Designing a minibinder against a phage tail assembly chaperone

Target, a phage tail assembly chaperone (possibly one domain of it): MATKFTLQPKPTFKANVTIPRAGDEDGVLTFTFNHKPLKELADLEKLEGKTATDFLLEIIAGWALPDKFNADNLAELIENYPAAMKAITETYYRELLGQREKN

Starting binder: SKEMKEVVDEAIRVIESGENEEKKLKELMSKAYKINFPIYLRFARLSFEYLEYKDMKIADKLRELV

Co-folded model of the target and the binder:
């Protein structure tokens, strides 16, 4: 049964993030993202005293890797796959705002 | 910065042209990402808002980033 439409969204949503990998095919990693109101995102985007990884920690609730989702492992993902930072961020906004990807 | 202003000015030209907006705005996001991460976040959000709503007032908000 499809989830009925309500004024209050579910607290999270899942989305597949395609991450370019050096010397390999693009990887697909499923993230569970926090559904945040646009006003809250506007405040987060100021990054007052916070890093890019801190921003990701605010918008991500989990991932489909066997490794635990936490700050250290997220930092390791970005260190090993630098393209992930941009891929995660843009997938989040694309999905949150309803923009379907075009070929 | 001058680099970021150039990215923003080009984004506005893309919006005004109405051609290949998604592809061109994604290319400009890559440039903004390399220049300044906080501005990149706002630029990315505004770009996706424009792609969804096609609201020309987004150009004014883009100008305010720089």
């Amino acid at each position: 049964m499809a989830t009925k439409f309500t004024l209050q969204p579910k607290p999270t949503f899942k989305a597949n993030v395609t991450i370019p990998r050096a010397g390999d095919e693009d990887g697909v990693l499923t993230f569970t993202f926090n559904h945040k109101p646009l006003k809250e995102l506007a405040d987060l985007e100021k990054l007052e005293g916070k890093t890019a990884t801190d921003f990701l920690l605010e918008i991500i609730a989990g991932w489909a890797l066997p490794d635990k989702f936490n700050a250290d492992n997220l930092a390791e993902l970005i260190e090993n796959y630098p393209a992930a930072m941009k891929a995660i961020t843009e997938t989040y906004y694309r999905e949150l705002l309803g923009q379907r990807e075009k070929n | 910065s001058k680099e970021m202003k150039e990215v923003v000015d080009e984004a506005i030209r893309v919006i005004e042209s109405g051609e290949n907006e998604e592809k061109k705005l994604k290319e400009l996001m890559s440039k903004a990402y390399k220049i300044n991460f906080p501005i990149y976040l706002r630029f990315a959000r505004l770009s996706f808002e424009y792609l969804e709503y096609k609201d020309m007032k987004i150009a004014d908000k883009l100008r305010e980033l720089v």

All structures and binding outcomes here are computed predictions, and none comes from a laboratory measurement.

Trial 1. Q: What does L41R, in the binder's third helix, do to the starting design?
A: Predicted affinity decreases. Binder L41 rests against target E45, L47 and F55. Arginine still reaches E45 and F55 and hydrogen bonds to the E45 backbone, but it loses target L47, as do binder F37 and P38. A charged side chain appears to disrupt this largely hydrophobic cluster, and the new bond does not compensate. The starting design remains the running best.

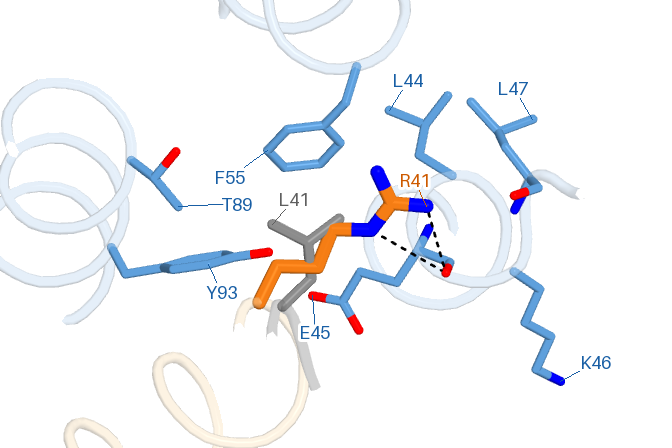
L41R near target E45, L47 and F55, with the old side chain in gray, the new one in orange and target residues in blue. Dashes in these pictures mark polar contacts in a single prediction; the discussion ignores those that don't recur across predictions.

Trial 2. Q: How does S30R, in the binder's second helix, compare with the running best?
A: It lowers predicted affinity. Binder S30 hydrogen bonds to target K86, whereas arginine only lies against that lysine. Trading a hydrogen bond for a positive charge beside another positive charge is the likely cost. Serine stays.

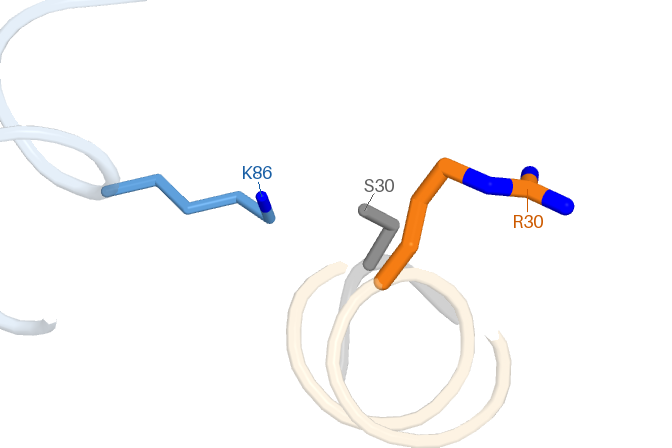
S30R beside target K86.

Trial 3. Q: What happens when Y33F removes a hydroxyl group from the binder's second helix?
A: Predicted affinity is essentially unchanged. Either ring sits against target M85 and K86, which suggests that the ring supplies the useful contact and the hydroxyl adds little. The running best keeps Y33.

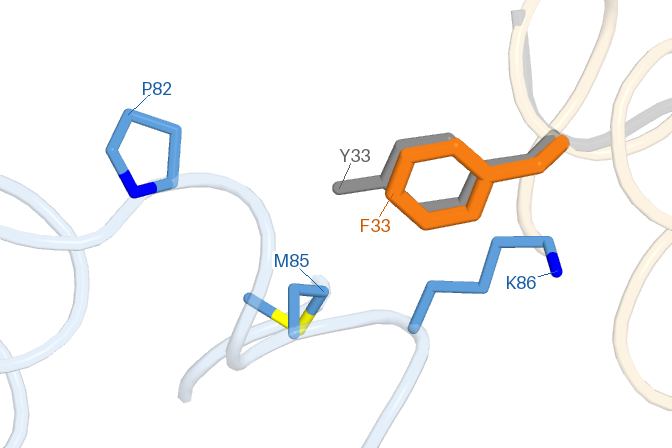
Y33F with target P82, M85 and K86.

Trial 4. Q: How does the design respond to R45V in the binder's third helix?
A: Predicted affinity decreases sharply. Binder R45 forms a salt bridge with target E45 and also lies against target Y93. With valine, the binder has no reliably predicted placement, so its new contacts cannot be read. A short, nonpolar side chain cannot pair with glutamate, which plausibly contributes to the loss. The change is discarded.

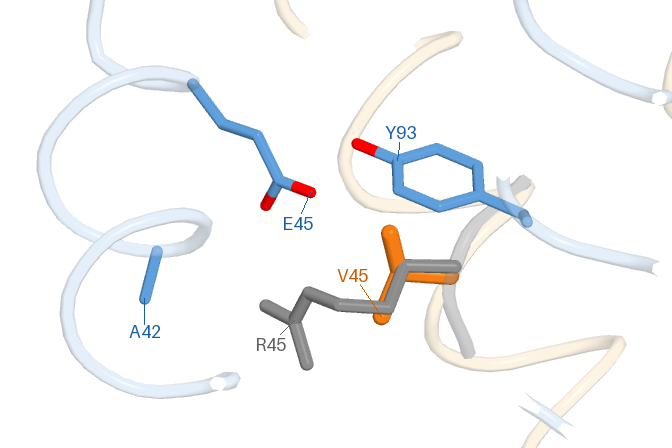
R45V near target A42, E45 and Y93.

Trial 5. Q: What follows from A44F, which enlarges the preceding residue in that helix?
A: There is a large decrease in predicted affinity. Binder A44 only grazes target Y93, and with phenylalanine the arrangement of the complex becomes uncertain. A light contact need not mean spare room: the ring may crowd the target or the binder's own helices. Alanine is retained.

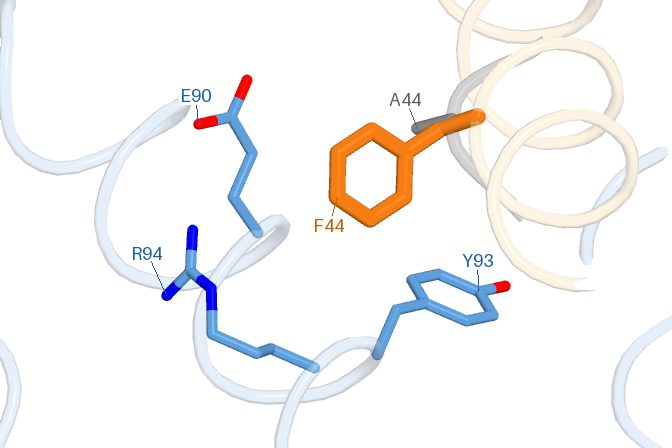
A44F near target E90, Y93 and R94.

Trial 6. Q: What is the effect of E49L, further along the binder's third helix?
A: Predicted affinity decreases. Binder E49 touches target L97, and leucine does the same, so matching one hydrophobic side chain with another brings no new partner. The contacts leave the loss unexplained, though glutamate may better suit a partly exposed position. E49 stays.

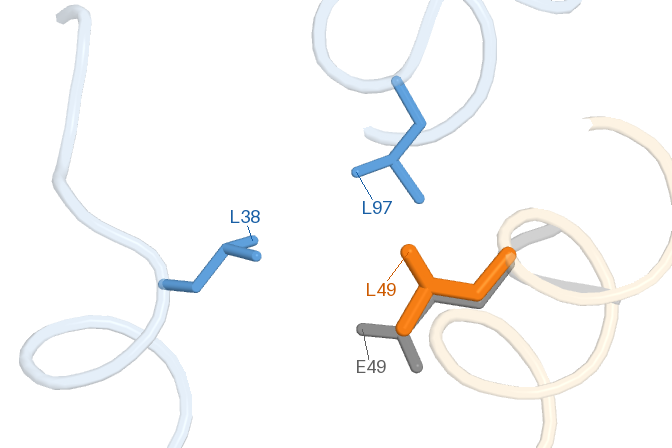
E49L with target L38 and L97.

Trial 7. Q: How does the binder fare with R45I?
A: Predicted affinity again decreases steeply. The arginine's salt bridge to target E45 and its contact with target Y93 give way to a complex that cannot be modelled with confidence. Isoleucine is larger than valine but likewise nonpolar and branched near the backbone, so a little more hydrophobic bulk seems no substitute for a polar partner to E45. The running best keeps arginine.

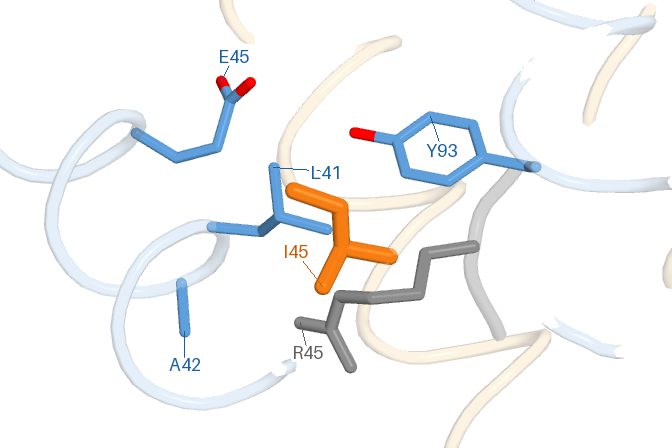
R45I near target L41, A42, E45 and Y93.

Trial 8. Q: What does E52Q do by removing a negative charge late in the binder's third helix?
A: Predicted affinity holds about level. The backbone of binder E52 hydrogen bonds to Q99 in a target loop. Glutamine preserves that bond and adds one to the Q99 backbone, yet neither this addition nor the loss of charge makes a clear difference. The change is not carried forward.

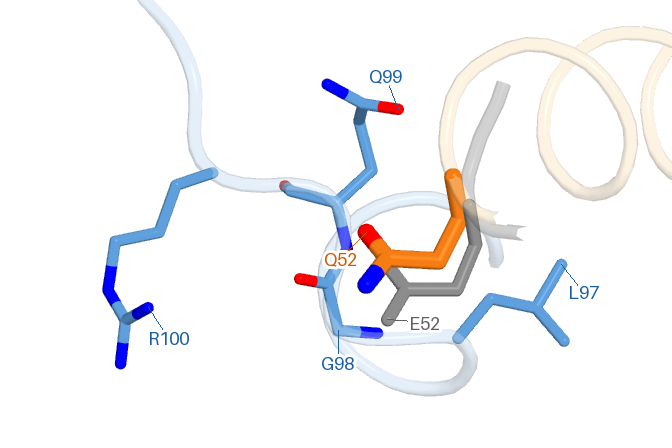
E52Q beside target L97, G98, Q99 and R100.

Trial 9. Q: What happens with E52R, which reverses the charge at that binder position?
A: Predicted affinity increases. The backbone hydrogen bond to target Q99 goes, and arginine instead lies along target L97 and G98, where a helix runs into the loop. Since glutamine makes no difference, simply removing the acid is unlikely to be the reason. Arginine's reach or its positive charge probably suits this helix end, where backbone carbonyls tend to be exposed. The design with E52R becomes the running best.

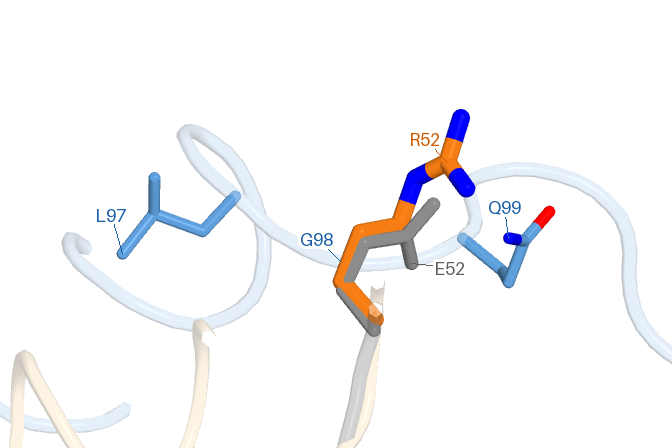
E52R beside target L97, G98 and Q99.

Trial 10. Q: With E52R in place, what comes of R42Q in the binder's third helix?
A: The result is an increase in predicted affinity. Binder R42 touches target E45 without forming a salt bridge, and glutamine keeps the contact, so the contacts do not account for the gain. One possibility is that binder R45 already satisfies the glutamate, making another positive charge nearby unnecessary. The running best now carries E52R/R42Q.

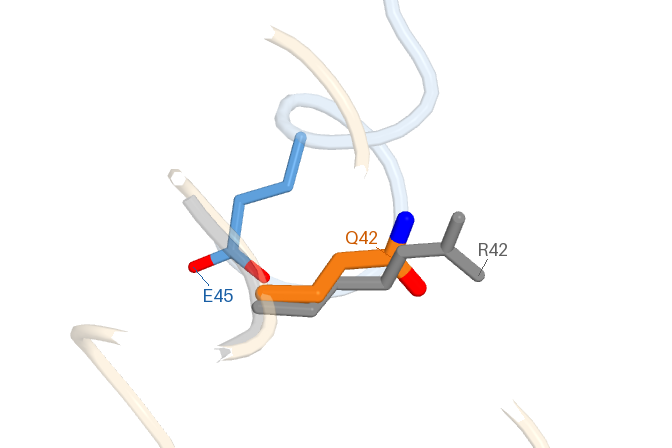
R42Q beside target E45.

Trial 11. Q: How does M29K, in the binder's second helix, affect the running best?
A: Predicted affinity decreases greatly. Binder M29 rests against target E90, while lysine makes only glancing contact with E90 and K86. Binder Y40 also loses target T89, and binder K26 is no longer close to the like-charged target R94. Although lysine could in principle pair with E90, no salt bridge appears, and methionine's nonpolar packing seems to help seat this part of the binder. M29 stays.

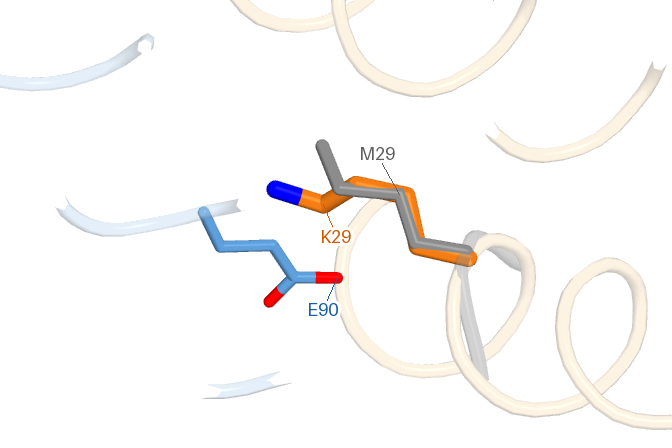
M29K beside target E90.

Trial 12. Q: What does R45N, a short polar replacement, do in the binder's third helix?
A: Predicted affinity decreases, though less drastically than in the valine and isoleucine trials. In the running best, binder R45 touches target A42 and Y93 and forms its salt bridge with target E45. Asparagine keeps Y93 and hydrogen bonds to E45, but gives up A42 and the charge pairing. Elsewhere, binder F37 gains target F55 and binder A44 settles against Y93, without making up the difference. Together, the substitutions suggest that a polar partner for E45 preserves the binding arrangement and a long, positive one serves best. R45 is kept.

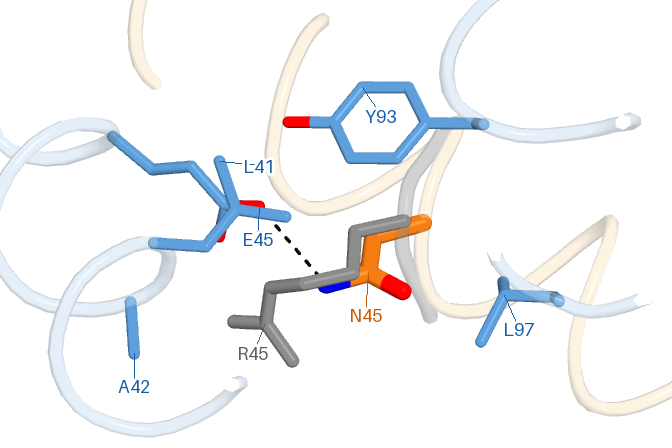
R45N near target A42, E45, Y93 and L97.

Trial 13. Q: How does F37M, near the start of the binder's third helix, turn out?
A: Predicted affinity increases. Binder F37 contacts target L47, A52 and M85. Methionine keeps L47 and A52 but not M85, and neighbouring binder P38 gains contact with target K46. A slimmer, flexible hydrophobic side chain may let this end of the helix settle more comfortably than a rigid ring does. The running best becomes E52R/R42Q/F37M.

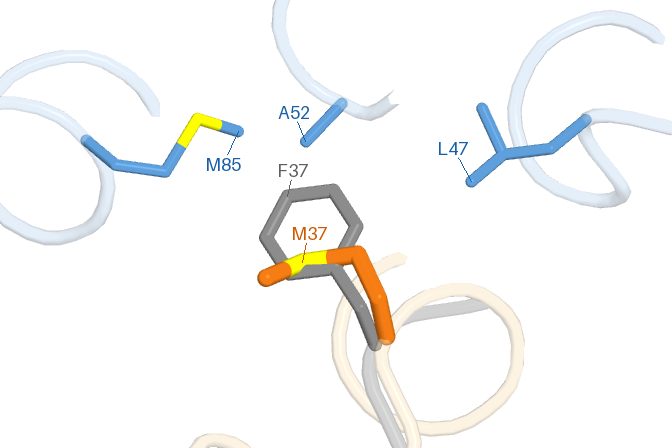
F37M with target L47, A52 and M85.

Trial 14. Q: What is the outcome of K54T, in the loop after the binder's third helix?
A: Predicted affinity shows no clear change. Neither lysine nor threonine makes lasting contact with the target, which is consistent with a position that contributes little to the interface. The running best keeps K54.

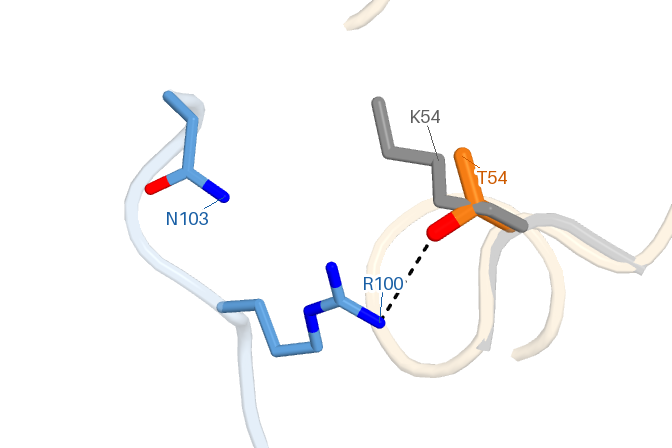
K54T with target R100 and N103.

Trial 15. Q: What results from F48K in the binder's third helix?
A: Predicted affinity decreases by a wide margin. Binder F48 nestles against target E90, Y93 and R94, and the lysine variant yields no dependable model of the complex. The ring probably anchors the binder against the tyrosine and the nonpolar stems of the charged residues. Lysine lacks that broad surface and could bring a positive charge close to R94. Phenylalanine stays.

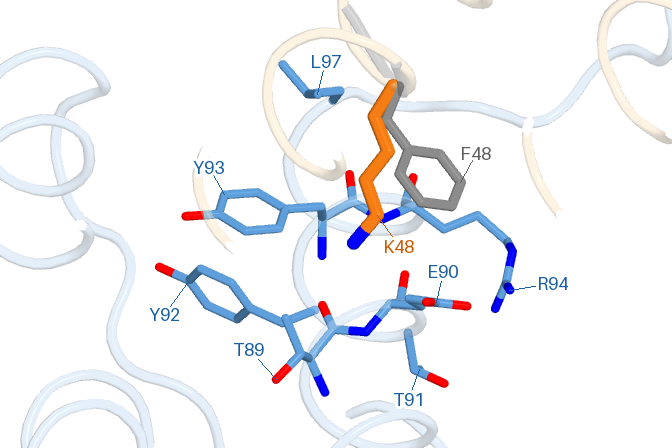
F48K, with the variant laid onto the earlier design's pose, near target E90, Y93, R94 and L97.

Trial 16. Q: How does A59R, in the binder's fourth helix, compare with the running best?
A: Predicted affinity stays about the same. Binder A59 has no persistent contact with the target, and even the much longer arginine finds none, so the added charge seems to have nothing there to act on. The change is not adopted.

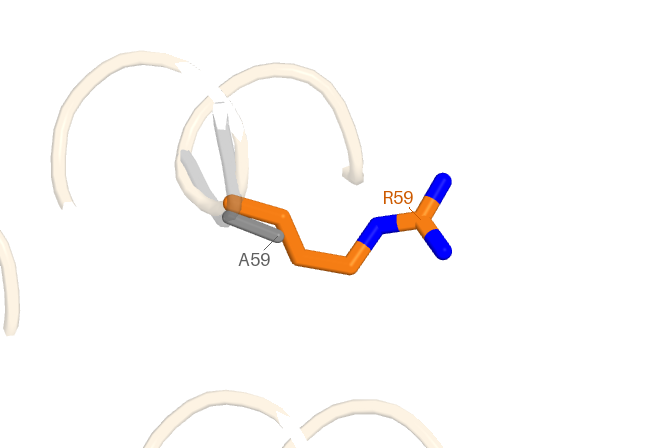
A59R, with no target residue close enough to be drawn.

The best design overall carries F37M/R42Q/E52R. Its predicted affinity is much higher than that of the starting design, and its interface is modelled with confidence.

Final binder: SKEMKEVVDEAIRVIESGENEEKKLKELMSKAYKINMPIYLQFARLSFEYLRYKDMKIADKLRELV

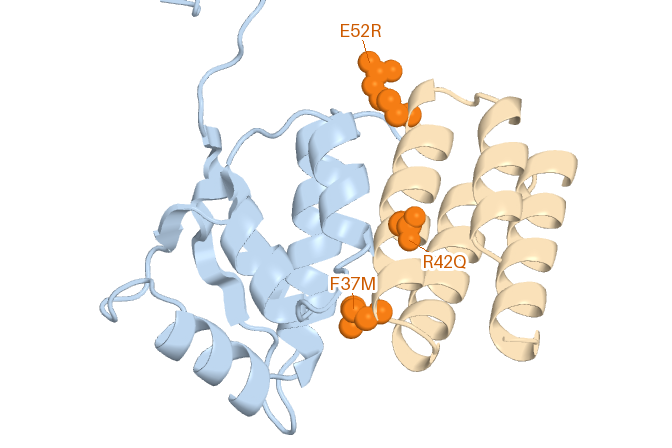
The whole final complex, with the target in pale blue, the binder in pale orange and the side chains that differ from the start as orange spheres.

Against this target, the predictions favor an interface carried by the binder's third helix and supported by its second. They favor the aromatic F48 against target E90, Y93 and R94, the long, positive R45 paired with target E45, and a small alanine at binder position 44. Around target L47 they favor hydrophobic side chains, with leucine at binder position 41 and methionine rather than phenylalanine at 37. Binder P38, against target K46 and L47, and binder Y40, which touches target T89 and hydrogen bonds to E90, also contribute contacts, though neither is varied here.

On the binder's second helix, the predictions favor M29 against target E90, S30 as a hydrogen bond partner for target K86, and either tyrosine or phenylalanine at 33 against target M85 and K86. Elsewhere on the third helix they prefer glutamine to arginine at 42, glutamate to leucine at 49, and arginine at 52, which in the final model lies against target L97 and hydrogen bonds to its backbone.

The predictions argue most strongly against valine or isoleucine at binder position 45, a bulky ring at 44, and lysine at 29 or 48. Arginine at 30 or 41 and asparagine at 45 also lower predicted affinity, while the changes tried away from the interface, at 54 and 59, offer no clear benefit.